Side-chain changes in a nanobody designed against a PemK/MazF family toxin

A surface that mixes nonpolar side chains, charged groups and exposed backbone poses a chemical problem for a binder, which must cover the nonpolar parts while compensating the polar groups for the water they lose. Here that surface belonged to a type II toxin-antitoxin system PemK/MazF family toxin from Euryarchaeota. All structures were generated by a model, and all effects on binding were predicted from them rather than measured.

Target sequence: MPMGRYVSGDVVLASVRIGGTGEWKVRPAVVVTAGENGSLLVCPVSSKPPSDTPSVPLSIDDFARGGLDLFQESYVLTAYPFTVRPAGVVAKKGSLLPETVAAIRGAVPAAHQPRERRSRRRR

Starting nanobody sequence: QVQLQESGGGLVQPGGSLRLSCAASGSISSIYDVGWYRQAPGKQREPVAISSSDGSLKYAEPVKGRFTISRDNAQNKVYLQMNSLKPEDTAVYYCWLFDGRTWHDSWGQGTQVTVSS

Computed backbone of the complex, before any changes:
Amino acid sequence: MPMGRYVSGDVVLASVRIGGTGEWKVRPAVVVTAGENGSLLVCPVSSKPPSDTPSVPLSIDDFARGGLDLFQESYVLTAYPFTVRPAGVVAKKGSLLPETVAAIRGAVPAAHQPRERRSRRRR
Amino acid sequence: QVQLQESGGGLVQPGGSLRLSCAASGSISSIYDVGWYRQAPGKQREPVAISSSDGSLKYAEPVKGRFTISRDNAQNKVYLQMNSLKPEDTAVYYCWLFDGRTWHDSWGQGTQVTVSS
Repeated sequence: MPMGRYVSGDVVLASVRIGGTGEWKVRPAVVVTAGENGSLLVCPVSSKPPSDTPSVPLSIDDFARGGLDLFQESYVLTAYPFTVRPAGVVAKKGSLLPETVAAIRGAVPAAHQPRERRSRRRR
Repeated sequence: QVQLQESGGGLVQPGGSLRLSCAASGSISSIYDVGWYRQAPGKQREPVAISSSDGSLKYAEPVKGRFTISRDNAQNKVYLQMNSLKPEDTAVYYCWLFDGRTWHDSWGQGTQVTVSS
């Protein structure tokens, strides 16, 4: 793979055309799920909190690796995840701690998440 | 805010070479990610070559082995050496910079590269 592997919790820069508007944007994004066919479900990261949708605040303390140049307020926009292909990933900026990944995934609407777990009781 | 200006585009025969330069206005001593994108007529703008702030280099599959990105932080310049050019490389080429501290990107105005006999 020319761009390397991506896993849940990676923070990337992605080149995307959001909503089919025709305008390119390069956006920081968190990988929520790496699909079996290589496609990535991601949440964009913004420097401004949304006023009317869920987000998860992100700081340098949430990174297991990298994120060295991030510092202003950052917010993972969990309400509207989108799909990118690995070819659309421009750079990998770091990876998040597992507890931060869990918080982000818990804030993504269930309709966008890959699948339920089954066959196992919760305790 | 960093402004970017490309140069070095033009008309070249298949198999030929060009070197694109990108001059940044103001200091880029703290450059994080820089690179080149291209947009062919009727197609989406796509990444071509990226020099990431961590020192890694990435190339789009169609250009691997033919294109080389480099940068000169002392002179605030980014280069793209393009060898073995093909008609499929015909596009407007854009210099790009991303500042990870501000989450701001900057784009040049573009330089036309045409590969045709």

Residues were numbered sequentially along each chain, without an antibody numbering scheme. Each mutant was compared with the parent, the best design up to that point, and its changes were carried forward only where stated.

K58L, in the binder's CDR2, greatly improved predicted binding. The starting design had no reliable placement on the toxin, whereas the mutant docked with its new leucine against target G88 and V90. Leucine probably suited this nonpolar patch because it could cover it without the cost of burying a charge. This mutant became the parent.

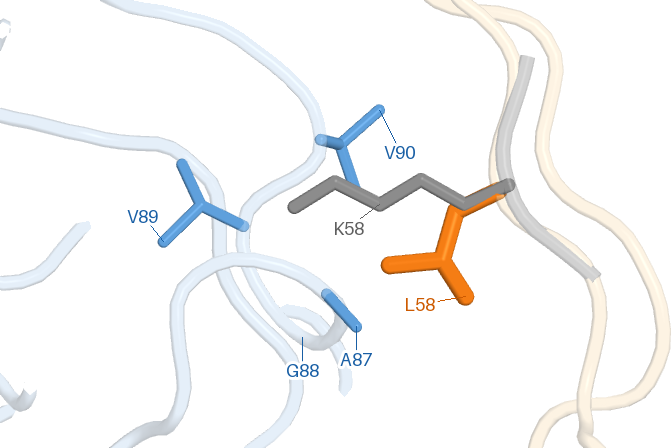
K58L beside target A87, G88, V89 and V90, with the old side chain gray, the new one orange and target residues blue. Here and below, any dashes link polar atoms that lie close in one sampled model; the text follows the consensus of the predictions, so the two can differ.

I50V, also in CDR2, greatly reduced predicted binding. Isoleucine had spanned target V26 and V90, but valine, one carbon smaller, reached only V90. The binder shifted and made some new contacts, while its Y37 lost packing against target K25 and a hydrogen bond to the V26 backbone. The extra reach of isoleucine appeared to help hold the framework in position.

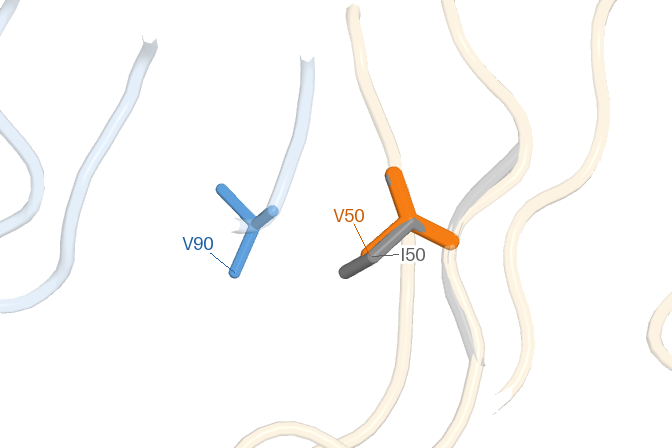
I50V beside target V90, with the old binder laid onto the new pose.

The CDR3 changes F98W, R101Y, W103Y and D105Q were together predicted to be severely damaging, leaving no dependable pose. In the parent, binder W103 lay against target P28, V45, L58, F63, L70 and S74, and binder D105 formed a salt bridge with target R27. Tyrosine offers less nonpolar surface than tryptophan, and glutamine lacks aspartate's charge, but neither effect was isolated.

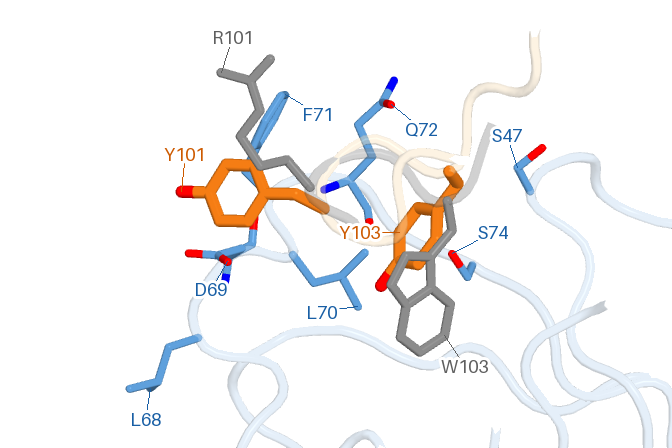
W103Y and R101Y on the parent's pose, near target S47, L70, F71 and S74.

S52T in CDR2 was strongly disfavored by the calculation. Serine had only grazed target L13, V90, A91 and K93, yet with threonine the binder could not be placed reliably. A lightly contacting position may still have little room for a branched side chain.

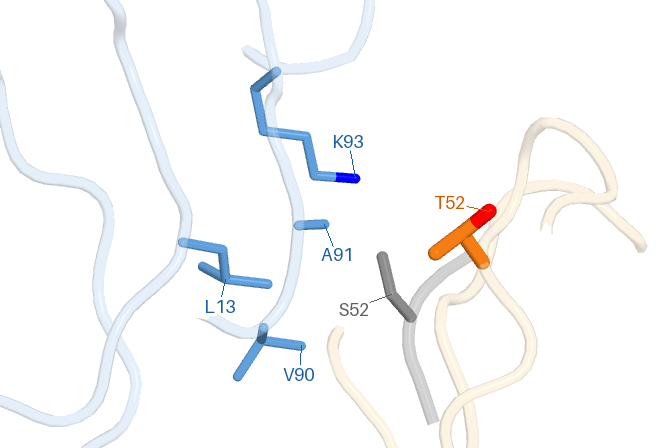
S52T among target L13, V90, A91 and K93.

Combining L57T, L58K, G100E and T102D was predicted to weaken binding greatly. Binder E100 gained a salt bridge with target K93, and binder K58 hydrogen-bonded to the target A87 backbone but no longer covered G88. Binder D102 lost the packing that threonine had made against target F71 and Q72, while position 57 had no steady contact in either form. The new polar interactions apparently did not repay the lost packing.

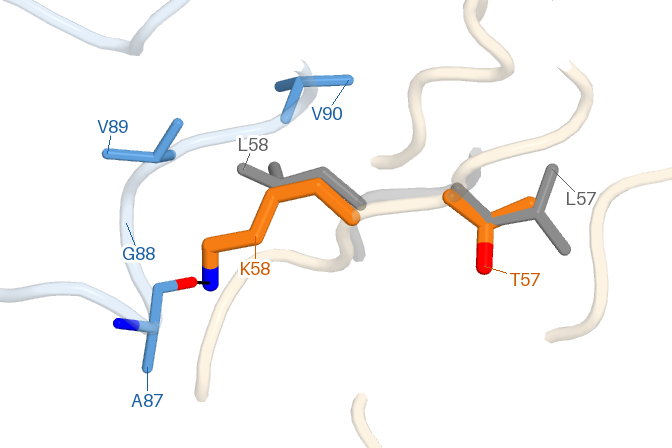
L58K and L57T with target A87, G88, V89 and V90.

With L58G, predicted binding fell sharply. Glycine removed the side chain that had covered target G88 and V90, and no convincing complex emerged. This suggested that leucine contributed useful surface of its own, beyond replacing a charge, although glycine's flexibility may also have mattered.

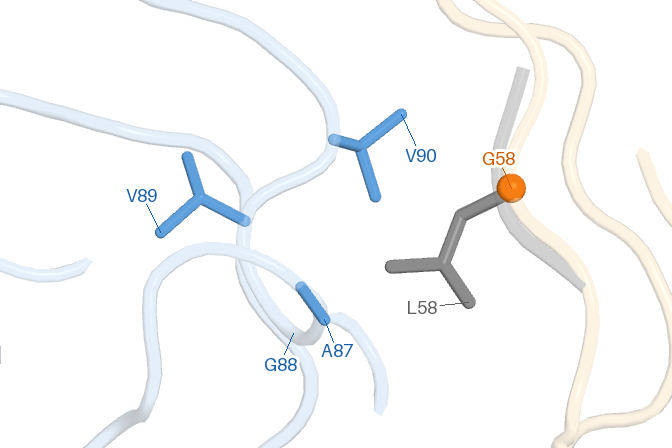
L58G on the parent's pose, beside target G88, V89 and V90.

The mutant carrying I31S, D33Y, S53Y and D105Y had much lower predicted binding and no well-defined pose. In the parent, target K93 formed a salt bridge with binder D33 and a hydrogen bond with binder S53, while target R27 paired with binder D105. Bulky, neutral tyrosines could not reproduce those salt bridges, a plausible reason for the combined loss.

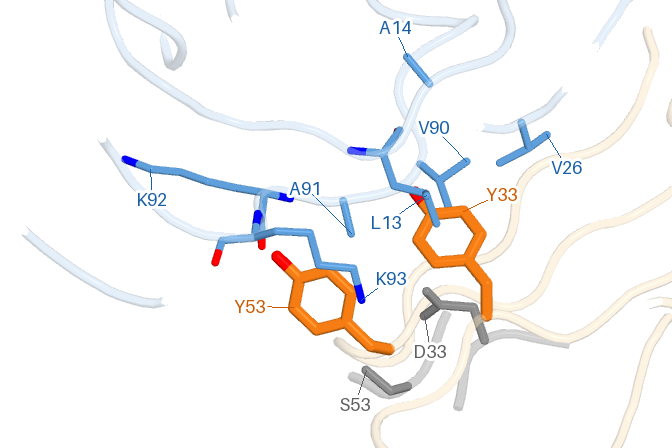
D33Y and S53Y on the parent's pose, near target L13, V26, V90 and K93.

D33Y, F98W, W103Y and H104Y together were predicted to be highly damaging. The original residues had supplied, respectively, the salt bridge to target K93, packing on P28, broad nonpolar contact around V45 and a hydrogen bond to S47. The mutant could not be docked with confidence, so the responsible change remained unclear.

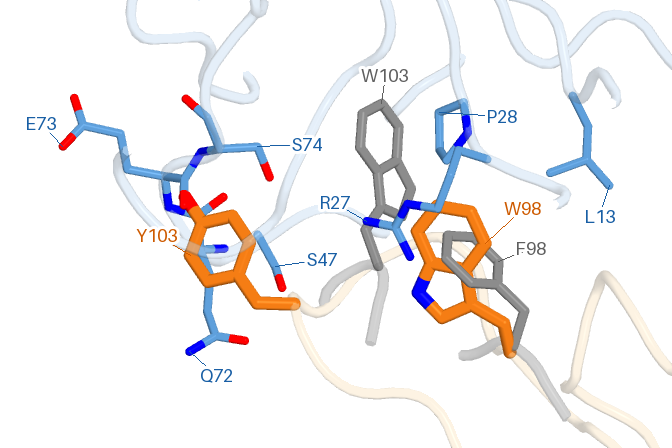
W103Y and F98W on the parent's pose, near target L13, R27, P28 and S47.

S52K, S53K and H104L jointly caused a large drop in predicted binding and left the pose unresolved. The changes put long, positive side chains where small serines had sat near target K93, and removed the histidine that hydrogen-bonded to target S47. Crowding and charge repulsion were both possible causes.

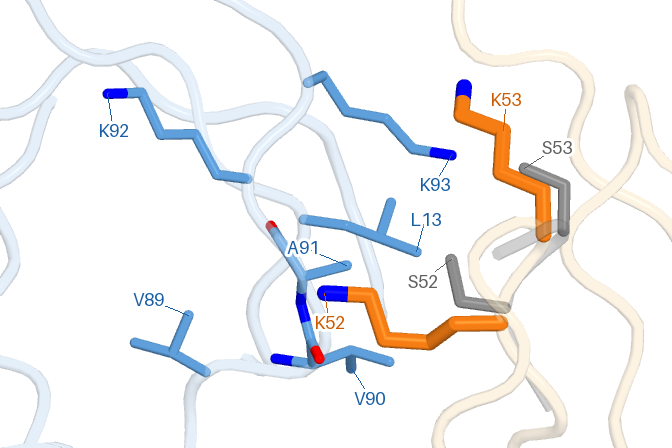
S52K and S53K on the parent's pose, near target L13, V90, K92 and K93.

I31Q, S52G and S56R jointly improved predicted binding. Binder R56 packed against target V90, which serine had only brushed, although it also approached the like-charged target R5. Binder Q31 and G52 made only light contact. Elsewhere, binder D54 and W103 gained packing on target A91 and V11, respectively, while losses included the salt bridge from binder R45 to target E23. Added packing may have outweighed the losses, but no single change could be credited. All three were carried into the new parent.

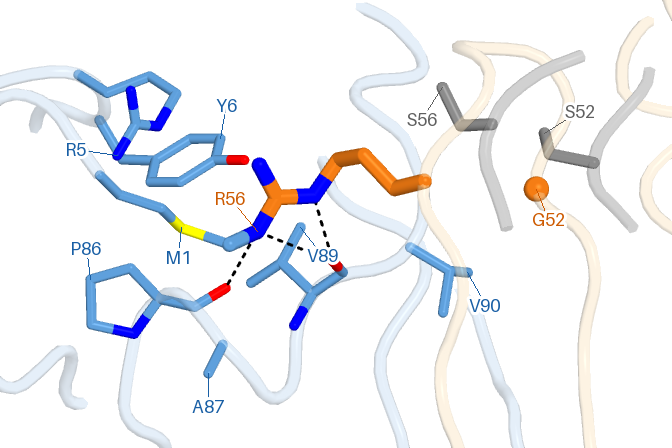
S56R and S52G with target R5, Y6, V89 and V90.

The calculation strongly disfavored the combination of I50V, S53T, L58Q and W103M. Binder T53 kept the hydrogen bond to target K93, but binder V50 lost target V26, and binder Q58 left target G88 and V90 for A91. Methionine at binder position 103 still met target P28 and V45 but missed V11 and F63. The pose shifted and binder Y37 lost its hydrogen bond to the target backbone, as with I50V alone.

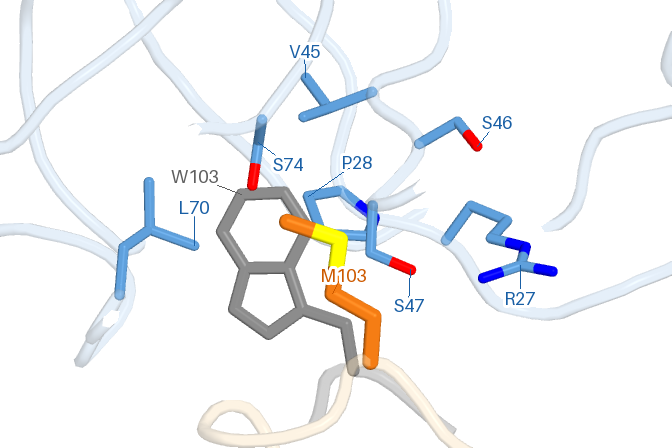
W103M among target R27, P28, V45, S46 and S47.

Q31I, G52S and H104S were together predicted to weaken binding substantially. These positions had lightly touched target K93, V90 and Q72, respectively, and none kept a steady contact. Binder I50, R56 and L58 also lost their respective packing on target V26, V90 and G88, so the damage may have been indirect, through a loosening of CDR2.

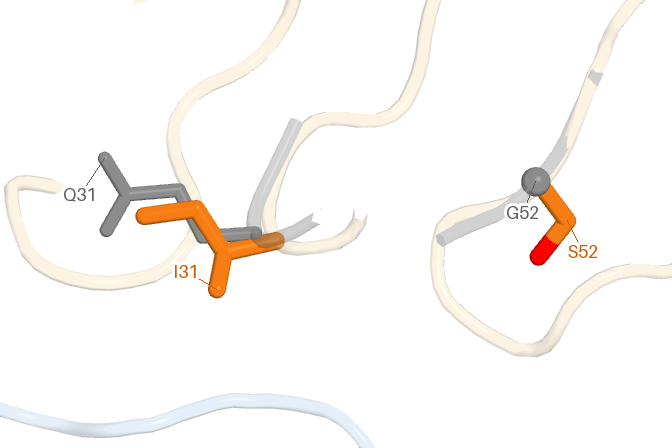
G52S and Q31I, with no target residue close enough to be drawn.

I50P reduced predicted binding by a wide margin. Like valine, proline retained target V90 but lost V26. The binder moved, making new contacts but giving up those from its Y37, Q44 and P47 to target V26, E23 and W24. Both replacements thus pointed to a need to span the two target valines, and proline may also have distorted the binder's backbone.

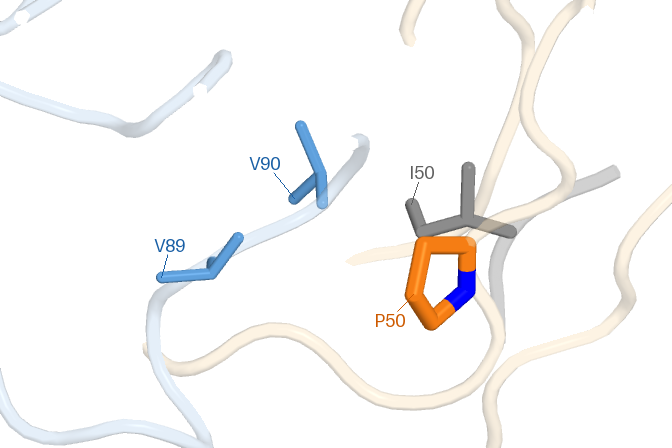
I50P beside target V89 and V90, with the old binder laid onto the new pose.

The reversion L58K, made alone, was predicted to be very damaging. Without leucine against target G88 and V90, the binder again had no reliable placement. The apparent preference for a nonpolar side chain here had therefore survived the nearby CDR2 changes.

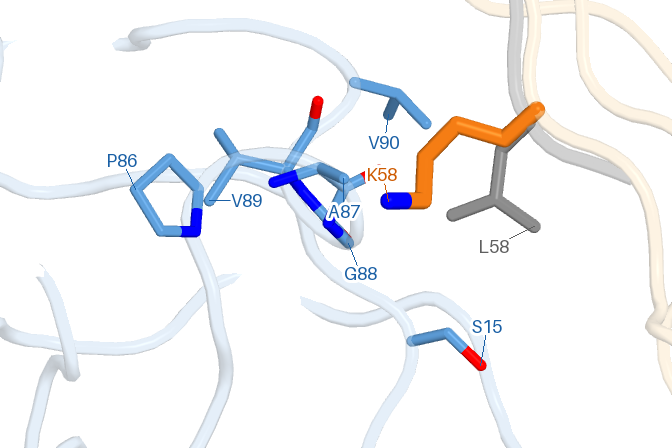
L58K on the parent's pose, near target S15, A87, G88 and V90.

The set G52S, R56S, F98M and H104S was predicted to be advantageous. The restored CDR2 serines lightly touched target V90 and A91, and the binder's positive charge near target R5 was gone. Binder M98 kept phenylalanine's packing on target P28 but not on L13 or K93, and binder S104 grazed target S47. Binder R101 regained a backbone hydrogen bond and packing with target F71, and binder Q44 gained a hydrogen bond to the target T21 backbone. Relief of repulsion and these added bonds may have helped, but the changes were not separated. G52S and H104S had also appeared in a disfavored mutant, so the accompanying changes evidently mattered. This mutant became the parent.

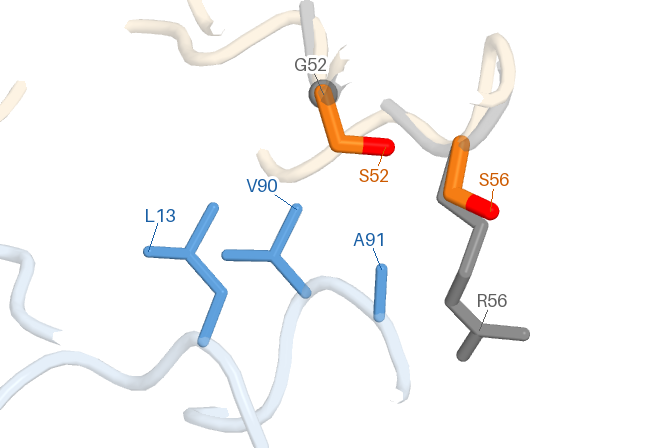
R56S and G52S with target L13, V90 and A91.

Predicted binding was greatly reduced by D54E, L58K, M98F and R101I together. Binder E54 gained a salt bridge with target R5, and binder F98 recovered its wider packing. However, binder K58 exchanged packing on target G88, V89 and V90 for hydrogen bonds to the A87 and V89 backbone, and binder I101 lost target F71. The result fitted the earlier cost of L58K alone, though the other changes may have contributed.

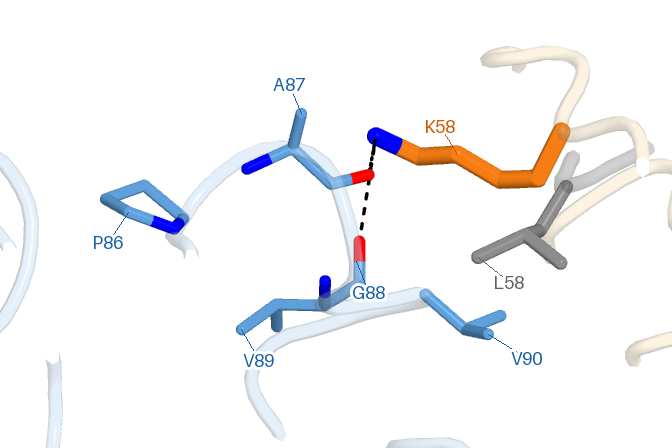
L58K beside target A87, G88, V89 and V90.

D33I, I50V and D105P in combination were heavily disfavored by the calculation, which found no trustworthy pose. The changes removed the acidic partners of target K93 and R27 and shortened the side chain spanning target V26 and V90. Because I50V had been damaging alone, the cost of losing the salt bridges could not be distinguished.

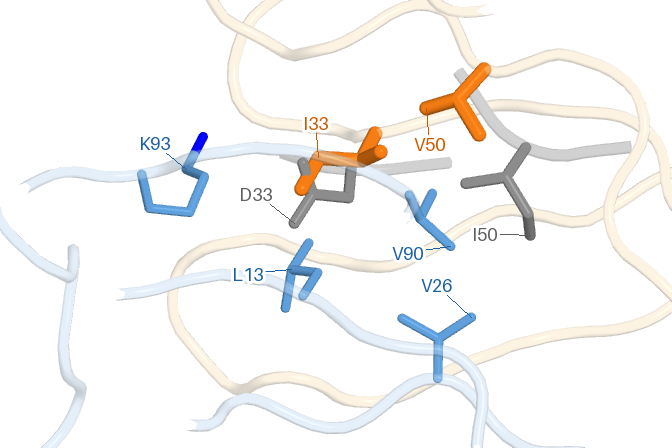
I50V and D33I with target L13, V26, V90 and K93.

S56V was predicted to weaken binding greatly. Valine packed against target V90, which serine had only skimmed, and binder S52 also gained contact there. Meanwhile, binder I50 lost target V90, binder L58 lost target G88, and binder R101 lost its backbone hydrogen bond with target F71. The new packing may have displaced more valuable contacts.

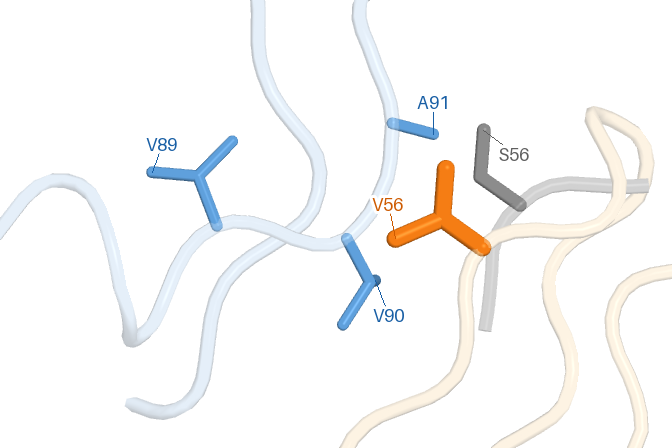
S56V beside target V89, V90 and A91.

The best design overall was the parent produced by G52S, R56S, F98M and H104S. It differed from the start by I31Q, K58L, F98M and H104S, and had a confidently modelled interface and greatly improved predicted binding.

Final nanobody sequence: QVQLQESGGGLVQPGGSLRLSCAASGSISSQYDVGWYRQAPGKQREPVAISSSDGSLLYAEPVKGRFTISRDNAQNKVYLQMNSLKPEDTAVYYCWLMDGRTWSDSWGQGTQVTVSS

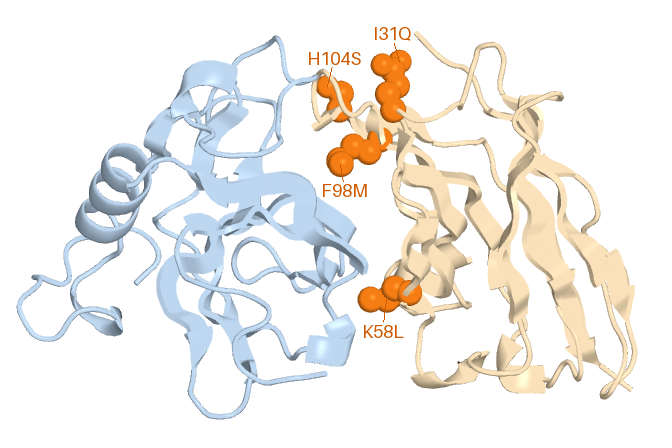
The final complex, with the target pale blue, the binder pale orange and the side chains that differ from the start shown as orange spheres.

For this target, the predictions most clearly favored aliphatic side chains of sufficient reach: binder L58 over target G88, V89 and V90, and binder I50 across target V26 and V90. Favored designs also kept the large aromatic W103 against the target's nonpolar cluster around P28, V45 and F63, with binder M98 or F98 alongside and binder R101 and T102 near target F71. Their polar contacts matched acidic D33 and the small S53 to target K93, and acidic D105 to target R27, although all these positions were changed only in combinations. Binder framework residues Y37, Q44, R45 and P47 lined the target from T21 to V26 and were never varied. The predictions disfavored lysine or glycine at binder position 58, valine or proline at 50, threonine at 52 and valine at 56, as well as combinations that gained a salt bridge while giving up established nonpolar packing.